# Side-chain replacements in a nanobody against a bacterial cytochrome c

## The site and the starting design

The most distinctive residue of the site was W77, a large aromatic side chain in a loop of the target, with the prolines P73, P75 and P76 close by in sequence and F80 just beyond. Next to this greasy, ring-rich surface lay a helical region of different character. It carried two adjacent acids, E30 and D31, the small residues A34 and C35, and a stretch containing R20, K23, L24, H26 and L27. A binder for this site therefore had to satisfy aromatic, acidic and basic surfaces at once.

The target was cytochrome c from *Aquitalea* sp. LB_tupeE, possibly one domain of the full protein. Cytochromes c are electron carriers that hold a covalently attached haem. Structures and outcomes alike were computed: each verdict was a prediction model's reading of the interface, not a laboratory finding.

Target sequence: MFFILNNAFASGYEANSSDRVSKLTHLVKEDCAACHGGLLKGGLGPALEKESLVMKSDDYLVKIILNGSPGTPMPPWSQFLTEDDAKWIVKWLRHH

The binder was a nanobody, a single antibody domain that contacts its target mainly through three loops, CDR1 to CDR3. Residues were numbered sequentially along the chain, not by an antibody scheme.

Starting design: DVQLVESGGGVVQPGGSLRLSCVASGYGVKIDSAGWYRQAPGKEREKVAHILYNGATYYADSAKGRFTISRDESKNTVYLQMNSLRPEDTAAYYCRAMNYSNLDEYWGQGTLVTVSS

Predicted complex (target, then binder):
């Protein structure tokens, strides 16, 4: 009997995989919340609640995550996160 | 794999100091961000201090001005210098680290800090 490990997905960094989704969720809750507040209601950085984000486009928010906000403590994340990762984070922020 | 081990906890009198250490070891170890958390009996775990990959730091209000998070990348070690300790700082202290290249998160087993006369 051959046990097939999920090696076929080792090459993909897909925001939709359950493992990647779990890791991105932990990143938001622990690392983003360090500056944006533990409930994302604001702290050193601005609030990330639904109400705070409703007037900002997905594209805008994705670019802020990837490129940072120059002149602020919000660093660029593009060296660690893909565009798909950032899109998933934006989706999570709008619906959690 | 990567393992975090905390040390430096113990019993101290109010006003005393402790330095906690969190050593990361194992294959592929890389600390991009780290944090110290604490949990007193019967309470929820709370973040005390955090350091991002760019060196930016965050402190809970209860820790500001008394605690300092730092790291030594050459030793894969994260520190929490705790000064002016109070009885309400009594808790198990846990280290968390994250490798941003693969988004792996690691937690230590904790080190106990007791502040009492």
């Amino acid at each position: 009997m051959f046990f097939i490990l999920n090696n076929a997905f080792a090459s993909g960094y897909e925001a939709n995989s359950s493992d990647r989704v779990s890791k991105l969720t932990h990143l938001v809750k622990e690392d983003c919340a360090a500056c944006h507040g533990g409930l994302l209601k604001g702290g050193l950085g601005p609030a990330l609640e639904k109400e705070s984000l409703v007037m900002k486009s997905d594209d805008y928010l994705v670019k802020i995550i990837l490129n940072g906000s120059p002149g602020t403590p919000m660093p660029p994340w593009s060296q660690f996160l893909t565009e798909d990762d950032a899109k998933w984070i934006v989706k999570w922020l709008r619906h959690h | 794999d990567v393992q975090l081990v905390e040390s430096g906890g113990g019993v101290v009198q109010p006003g005393g100091s402790l330095r906690l250490s969190c050593v990361a070891s194992g294959y592929g170890v890389k600390i991009d961000s780290a944090g110290w958390y604490r949990q007193a009996p019967g309470k929820e775990r709370e973040k005390v201090a955090h350091i991002l990959y760019n060196g930016a730091t965050y402190y809970a209000d209860s820790a500001k001005g008394r605690f300092t998070i730092s790291r030594d990348e050459s030793k894969n070690t994260v520190y929490l210098q705790m000064n002016s300790l109070r009885p309400e700082d009594t808790a198990a202290y846990y280290c968390r680290a994250m490798n941003y290249s693969n988004l792996d998160e690691y937690w230590g087993q904790g080190t106990l800090v007791t502040v009492s006369s």

In the starting model, CDR3 supplied much of the contact. Y100 lay against the target's L27, D31, W77 and F80 and hydrogen-bonded to D31, while L103 covered R20, K23, L24 and L27. In CDR2, Y53 and N54 met the proline-rich loop. Each mutant below was compared with the best design so far, called the reference.

## Y to F at position 58 with L to D at position 103

Y58, in CDR2, packed on the target's A34. L103, in CDR3, packed on R20, K23, L24 and L27. The first replacement removed only a hydroxyl; the second exchanged a greasy side chain for an acid.

Under this pair, binding to the target was predicted to be worse, and the reference stood. Neither new side chain was placed with confidence. A likely reason was that D103 could not replace the nonpolar cover L103 had given L24 and L27, although the pair left the two effects unseparated.

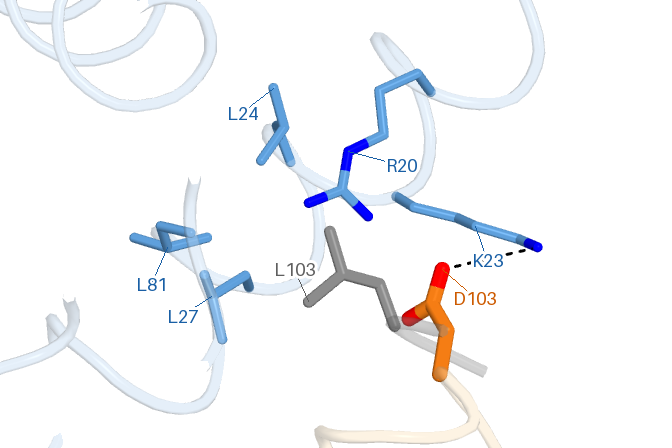
Close-up of L to D at position 103 near the target's R20, K23, L24, L27 and L81, with the old side chain in gray, the new one in orange and the target's residues in blue. Throughout, dashed lines are the polar contacts of just the one model drawn; some don't hold up in repeat predictions, and the text doesn't count them.

## S to A at position 101

S101 sat in CDR3 beside the important-looking Y100, but it had no lasting contact with the target itself. The replacement removed its hydroxyl.

The S101A mutant was thought to leave this binder about as able to bind the target, so the reference was kept. A101 made no steady contact either, which fits the small predicted effect.

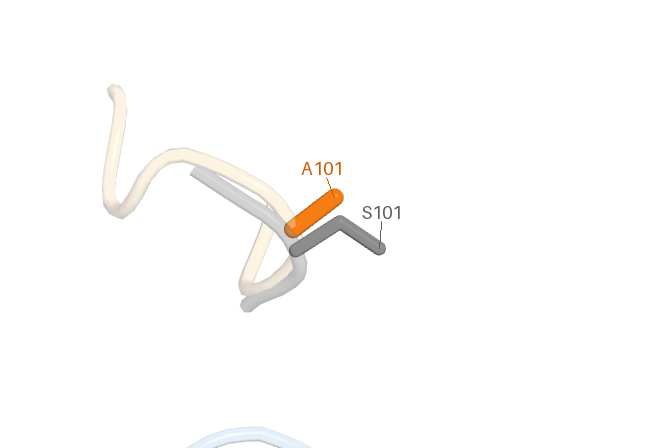
Close-up of S to A at position 101, where no target residue is close enough to be drawn.

## M to T at position 98

M98, in CDR3, packed on the target's L27. Threonine is shorter and more polar.

For binding to the target, M98T was predicted to be largely inconsequential, and the reference did not change. T98 lost the packing on L27 and only grazed D31. The contact with L27 was probably a minor one, since giving it up cost so little.

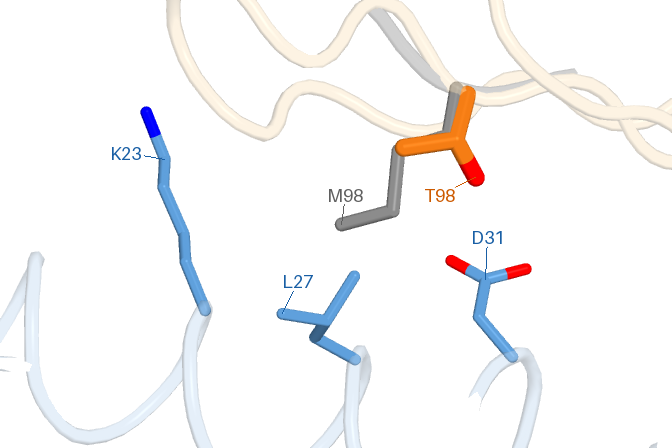
Close-up of M to T at position 98 near the target's K23, L27 and D31.

## E to R at position 105

E105, near the end of CDR3, hydrogen-bonded to the target's H26. The replacement reversed its charge, in a neighbourhood that also held the acids E30 and D31.

The predicted binding verdict for R105 in the binder: improved. This mutant became the new reference. R105 kept the hydrogen bond to H26, packed on that residue and added a salt bridge with E30. Elsewhere, the binder's R96 formed a salt bridge with E30, while Y37 lost its hydrogen bond to E30 and H50 its packing on D31. The gain probably came from placing a positive charge, rather than a negative one, near the target's acids.

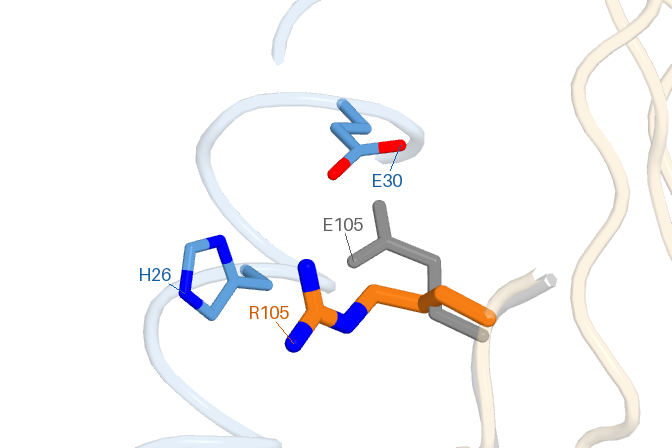
Close-up of E to R at position 105 near the target's H26 and E30.

## H to F at position 50 with A to I at position 56

Both positions lay in CDR2. H50 hydrogen-bonded to the target's D31 and packed on A34; A56 had no steady contact. The replacements made both side chains larger or greasier.

After this double replacement, the binder was predicted to show a gain in affinity over the reference, and both changes were carried forward. F50 packed on D31 and A34, and I56 reached P73. The binder's L52 now packed on P75 and W77, and D32 on F80, whereas S33 lost its hydrogen bond to D31. Added nonpolar contact was the likely benefit, but the pair did not show how much each replacement contributed.

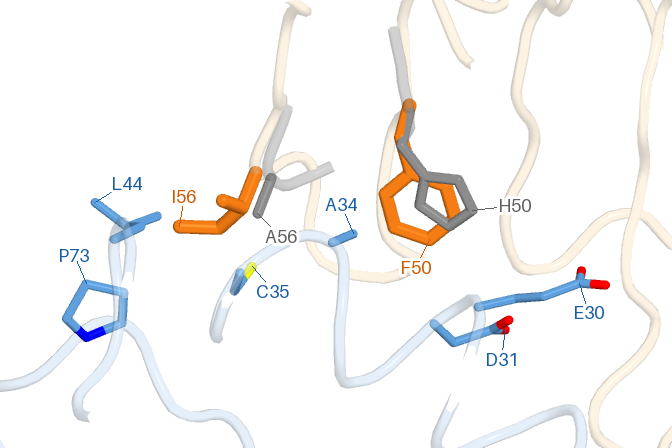
Close-up of H to F at position 50 and A to I at position 56 near the target's E30, D31, A34, C35, L44 and P73.

## K to R at position 30

K30, in CDR1, touched the target's F80 only lightly. Arginine kept the positive charge on a differently shaped side chain.

So, the K30R mutant versus the reference: the two were predicted to bind about the same, and the reference was retained. R30 touched F80 just as lightly. With the charge conserved and so little contact at stake, a small effect was unsurprising.

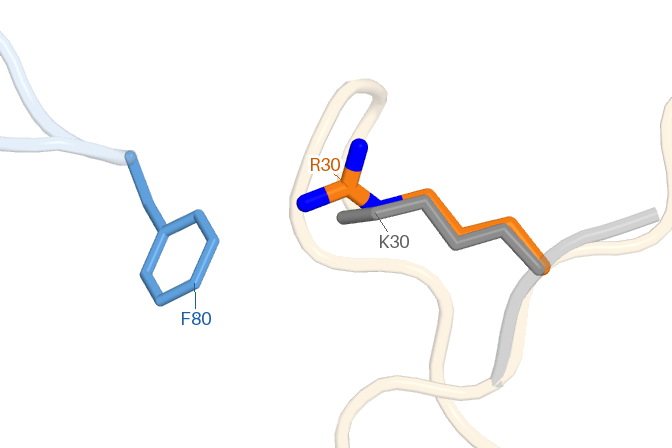
Close-up of K to R at position 30 near the target's F80.

## N to G at position 54 with I to N at position 56

N54 packed on the target's P75, and I56, introduced earlier, packed on P73. The first replacement removed a side chain; the second put a polar one in place of a greasy one.

Under this pair, binding to the target was predicted to be worse, and neither change was kept. G54 had no steady contact, and N56 was left with a slight touch on P73. S33 and R96 gained polar contacts with D31, but R105 lost its salt bridge there. Weakened cover over the two prolines was the probable cause, shared between the replacements.

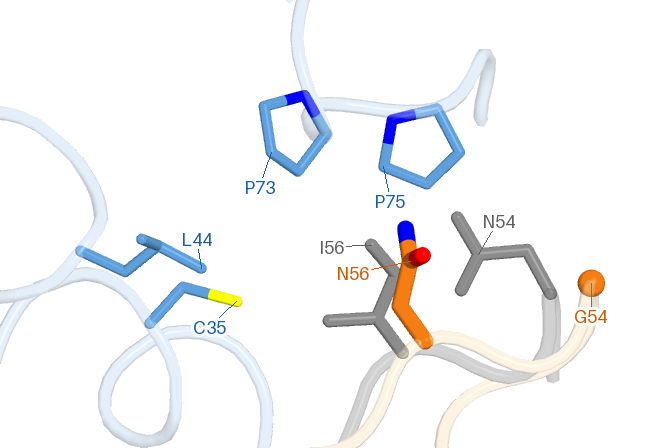
Close-up of I to N at position 56 and N to G at position 54 near the target's C35, L44, P73 and P75.

## Y to W at position 100

Y100, in CDR3, packed on the target's L27, D31, W77 and F80 and also hydrogen-bonded to D31. Tryptophan kept an aromatic side chain but was bulkier and lacked the hydroxyl.

The Y100W mutant was thought to leave this binder far less able to bind the target, and it was set aside. The model found no reliable placement for W100. Tyrosine's size and hydroxyl together probably suited this spot, where aromatic character alone did not suffice.

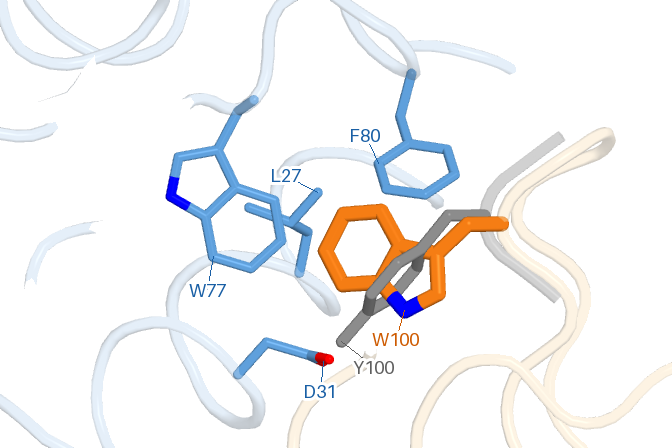
Close-up of Y to W at position 100 near the target's L27, D31, W77 and F80.

## Y to R at position 100 with S to Y at position 101

Y100 again held its contacts with L27, D31, W77 and F80, while S101 barely reached F80. The pair put a positive charge at position 100 and moved the tyrosine one place along.

For binding to the target, this pair was predicted to be severely harmful, and the reference was unchanged. Neither R100 nor Y101 had a dependable placement. Arginine might have paired with D31, but it could not supply the aromatic ring lost from among L27, W77 and F80. The share due to Y101 remained unknown.

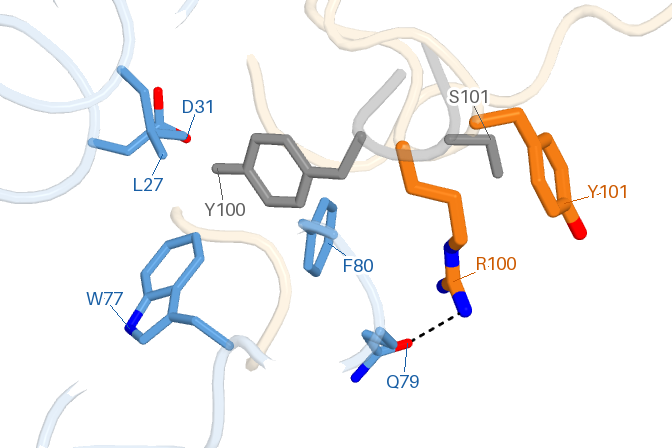
Close-up of Y to R at position 100 and S to Y at position 101 near the target's L27, D31, W77, Q79 and F80.

## D to T at position 32

D32, in CDR1, packed on the target's F80. Threonine was similar in size but uncharged.

The predicted binding verdict for T32 in the binder: steady, or nearly so. The reference stayed in place. T32 still packed on F80, although the binder's Y53 lost its packing on W77. The acid's charge seemed to matter little beside a nonpolar ring.

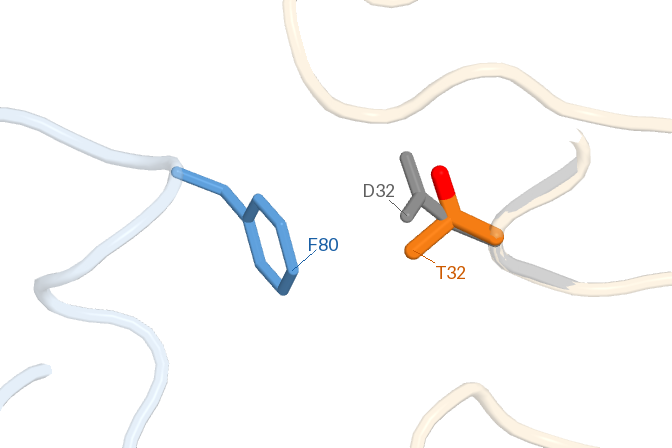
Close-up of D to T at position 32 near the target's F80.

## F to K at position 50

F50 packed on the target's D31 and A34. Lysine offered a positive charge directly to the acid.

After F50K, the binder was predicted to show a large loss in affinity relative to the reference, so F50 was retained. K50 did form a salt bridge with D31 and still packed on D31 and A34. However, L52 lost its contacts with P75 and W77, and M98 its packing on D31. The new charge pair apparently did not make up for the loss of a nonpolar aromatic side chain.

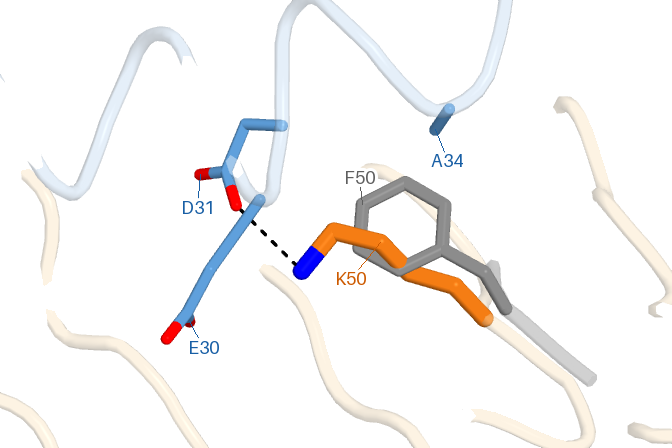
Close-up of F to K at position 50 near the target's E30, D31 and A34.

## Y to Q at position 53 with R to Y at position 96

Y53, in CDR2, packed on the target's P75, W77 and F80, and its side chain hydrogen-bonded to the backbone of P76. R96, in CDR3, held a salt bridge with E30. The pair removed a ring at one position and a charge at the other.

So, this double mutant versus the reference: the mutant was predicted to bind more weakly, and it was not adopted. Q53 packed only on F80, and Y96 packed on E30 without a salt bridge. L52 also left P75 and W77. Lost aromatic contact and lost charge pairing were both plausible causes, and the pair could not rank them.

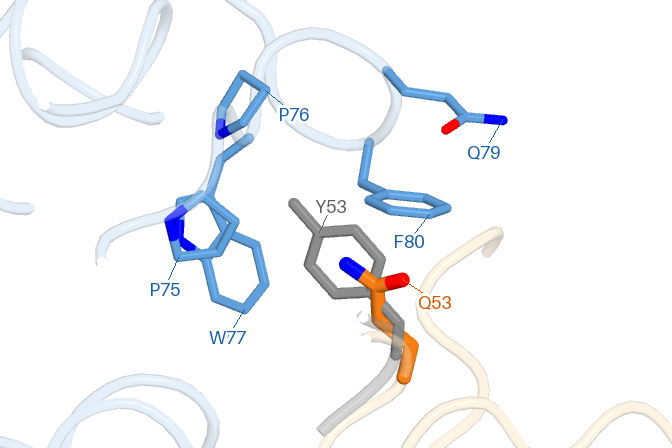
Close-up of Y to Q at position 53 near the target's P75, P76, W77, Q79 and F80.

## Y to V at position 58

Y58 packed on the target's A34. Valine was smaller, with neither ring nor hydroxyl.

Under Y58V, binding to the target was predicted to be better, and V58 entered the reference. The new side chain touched A34, C35 and L44 only lightly. S33 regained a hydrogen bond to D31, while Y53 lost its packing on W77. These contacts did not clearly explain the gain; a compact, nonpolar side chain may simply have suited the small and greasy residues nearby.

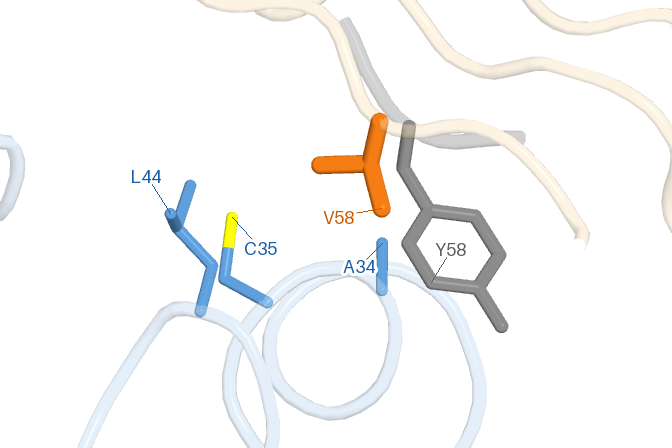
Close-up of Y to V at position 58 near the target's A34, C35 and L44.

## S to R at position 101 with D to E at position 104

S101 barely touched the target's F80. D104, also in CDR3, formed a salt bridge with K23. One replacement added a positive charge, and the other lengthened an acid.

This double mutant was thought to leave the binder about as able to bind the target, and the reference held. E104 preserved the salt bridge with K23, while R101 made only light contact with Q79 and F80. Keeping the negative charge opposite K23 probably explained the tolerance at position 104.

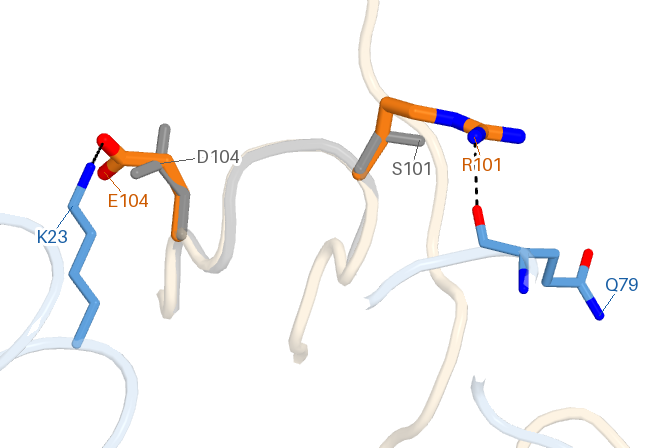
Close-up of D to E at position 104 and S to R at position 101 near the target's K23 and Q79.

## S to R at position 101

Here the arginine was tested alone. S101 had only its faint contact with F80 to lose.

For binding to the target, S101R was predicted to be nearly inconsequential, and the reference was not replaced. R101 found no steady partner, consistent with a side chain that took little part in the interface.

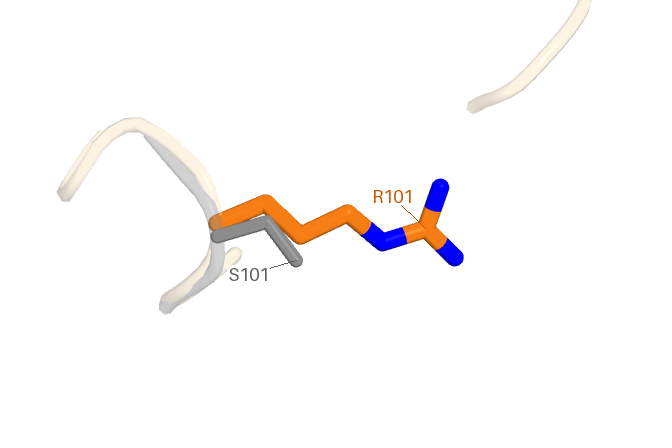
Close-up of S to R at position 101, where no target residue is close enough to be drawn.

## D to R at position 104

D104 held its salt bridge with the target's K23. This replacement reversed the charge.

The predicted binding verdict for R104 in the binder: worsened. D104 was kept. R104 brought a like charge close to K23, and new contacts from R105 to H26 and E30 did not offset the change. Repulsion in place of attraction was the likely reason.

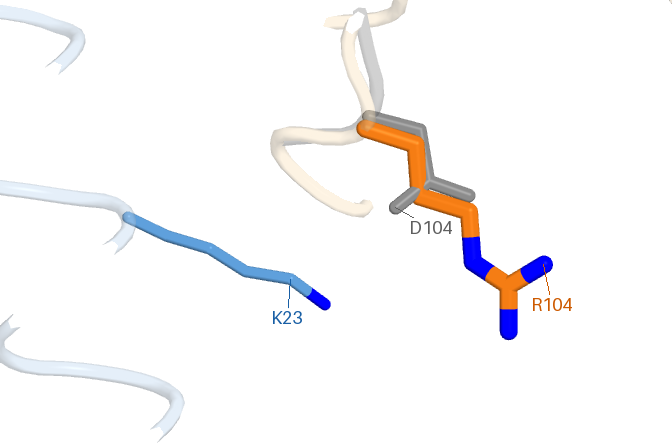
Close-up of D to R at position 104 near the target's K23.

## I to T at position 31 with S to R at position 101

I31, in CDR1, had no steady contact with the target, and S101 barely touched F80. Threonine made position 31 more polar.

After this double replacement, the binder was predicted to show a loss in affinity relative to the reference, which remained as it was. T31 still had no steady contact, and R101 only brushed R20 and F80. Because S101R alone had been nearly neutral, suspicion fell on I31T, though the contacts gave no explanation.

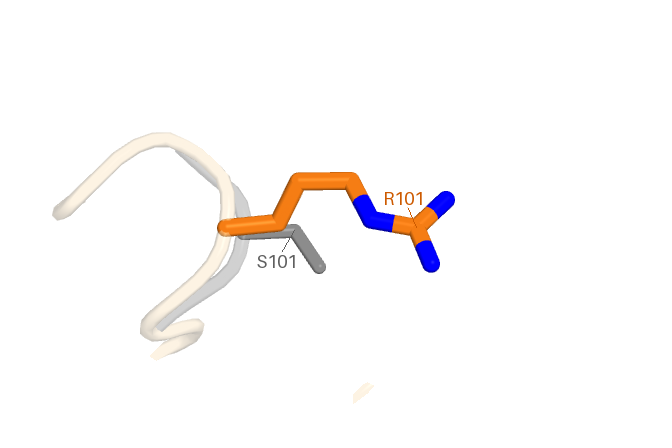
Close-up of S to R at position 101 in the mutant that also carried I to T at position 31, where no target residue is close enough to be drawn.

## G to S at position 28 with I to T at position 31

G28 and I31 both lay in CDR1, and neither had a steady contact with the target. The pair added a hydroxyl at each position.

So, this double mutant versus the reference: the mutant was predicted to bind more weakly, and the reference survived. Neither new residue gained a steady contact, so the interface again offered no reason. I31T was common to both losing pairs, but it was never tested alone.

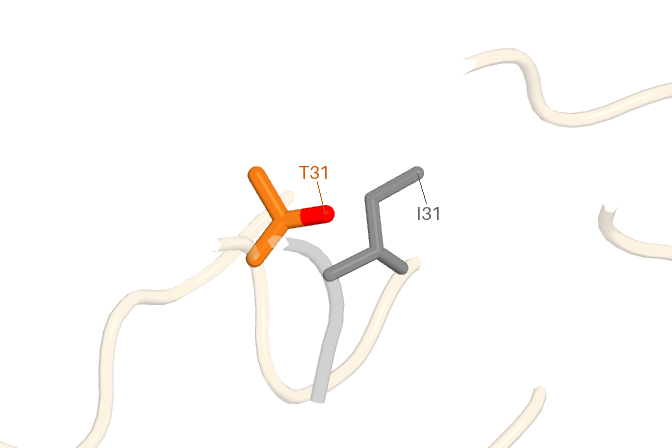
Close-up of I to T at position 31, where no target residue is close enough to be drawn.

## F to Y at position 50

F50 now packed on the target's A34. Tyrosine kept the ring and added a hydroxyl.

Under F50Y, binding to the target was predicted to be worse, and F50 stayed. Y50 gained a hydrogen bond to D31 and packed on both D31 and A34, yet these contacts brought no predicted benefit. As with lysine, a polar group here seemed unfavourable even when it found a partner.

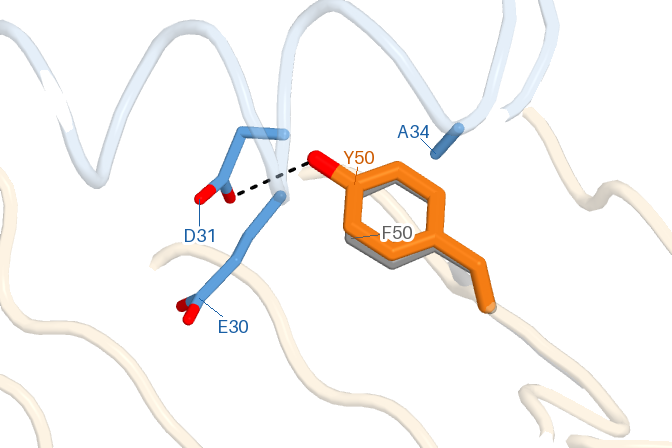
Close-up of F to Y at position 50 near the target's E30, D31 and A34.

## The final design

The overall best was the mutant that introduced V58, which also carried R105, F50 and I56. It was predicted to bind far better than the starting design, with moderate confidence in its modelled interface.

Final design: DVQLVESGGGVVQPGGSLRLSCVASGYGVKIDSAGWYRQAPGKEREKVAFILYNGITVYADSAKGRFTISRDESKNTVYLQMNSLRPEDTAAYYCRAMNYSNLDRYWGQGTLVTVSS

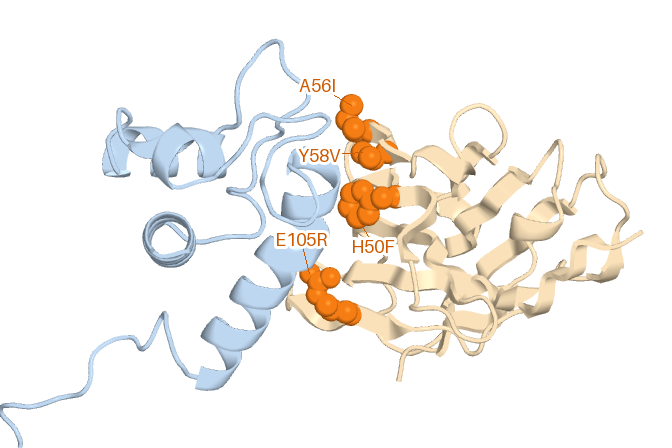
The whole final complex, with the target in pale blue, the binder in pale orange and the side chains that differ from the start shown as orange spheres.

## What this target wants from a binder

The predictions favored a tyrosine at position 100, set among the target's L27, D31, W77 and F80. Tryptophan was strongly disfavored there, as was arginine in a pair. Y53 appeared to support the same aromatic and proline-rich surface, but its only replacement was tested together with the loss of R96.

At position 50, the predictions favored phenylalanine over both lysine and tyrosine; a polar contact with D31 was no substitute for a nonpolar side chain. Isoleucine at 56 and asparagine at 54 seemed useful against P73 and P75, though neither was isolated. Valine at 58 was favored over tyrosine for reasons the contacts left uncertain.

Charge was best matched to the local surface. Arginine at 105 suited the region of H26, E30 and D31, and R96 probably helped near E30. Position 104 called for an acid opposite K23: glutamate appeared tolerable, while arginine was disfavored. L103 looked valuable as greasy cover over L24 and L27, although aspartate was tried there only alongside another change.

Positions 30, 32, 98 and 101 tolerated the single replacements tested, leaving them freer for other design needs. I31 deserved more caution, because both pairs that changed it to threonine were predicted to weaken binding. The main things to avoid were disturbing Y100, placing polar groups at position 50 and setting a positive charge against K23.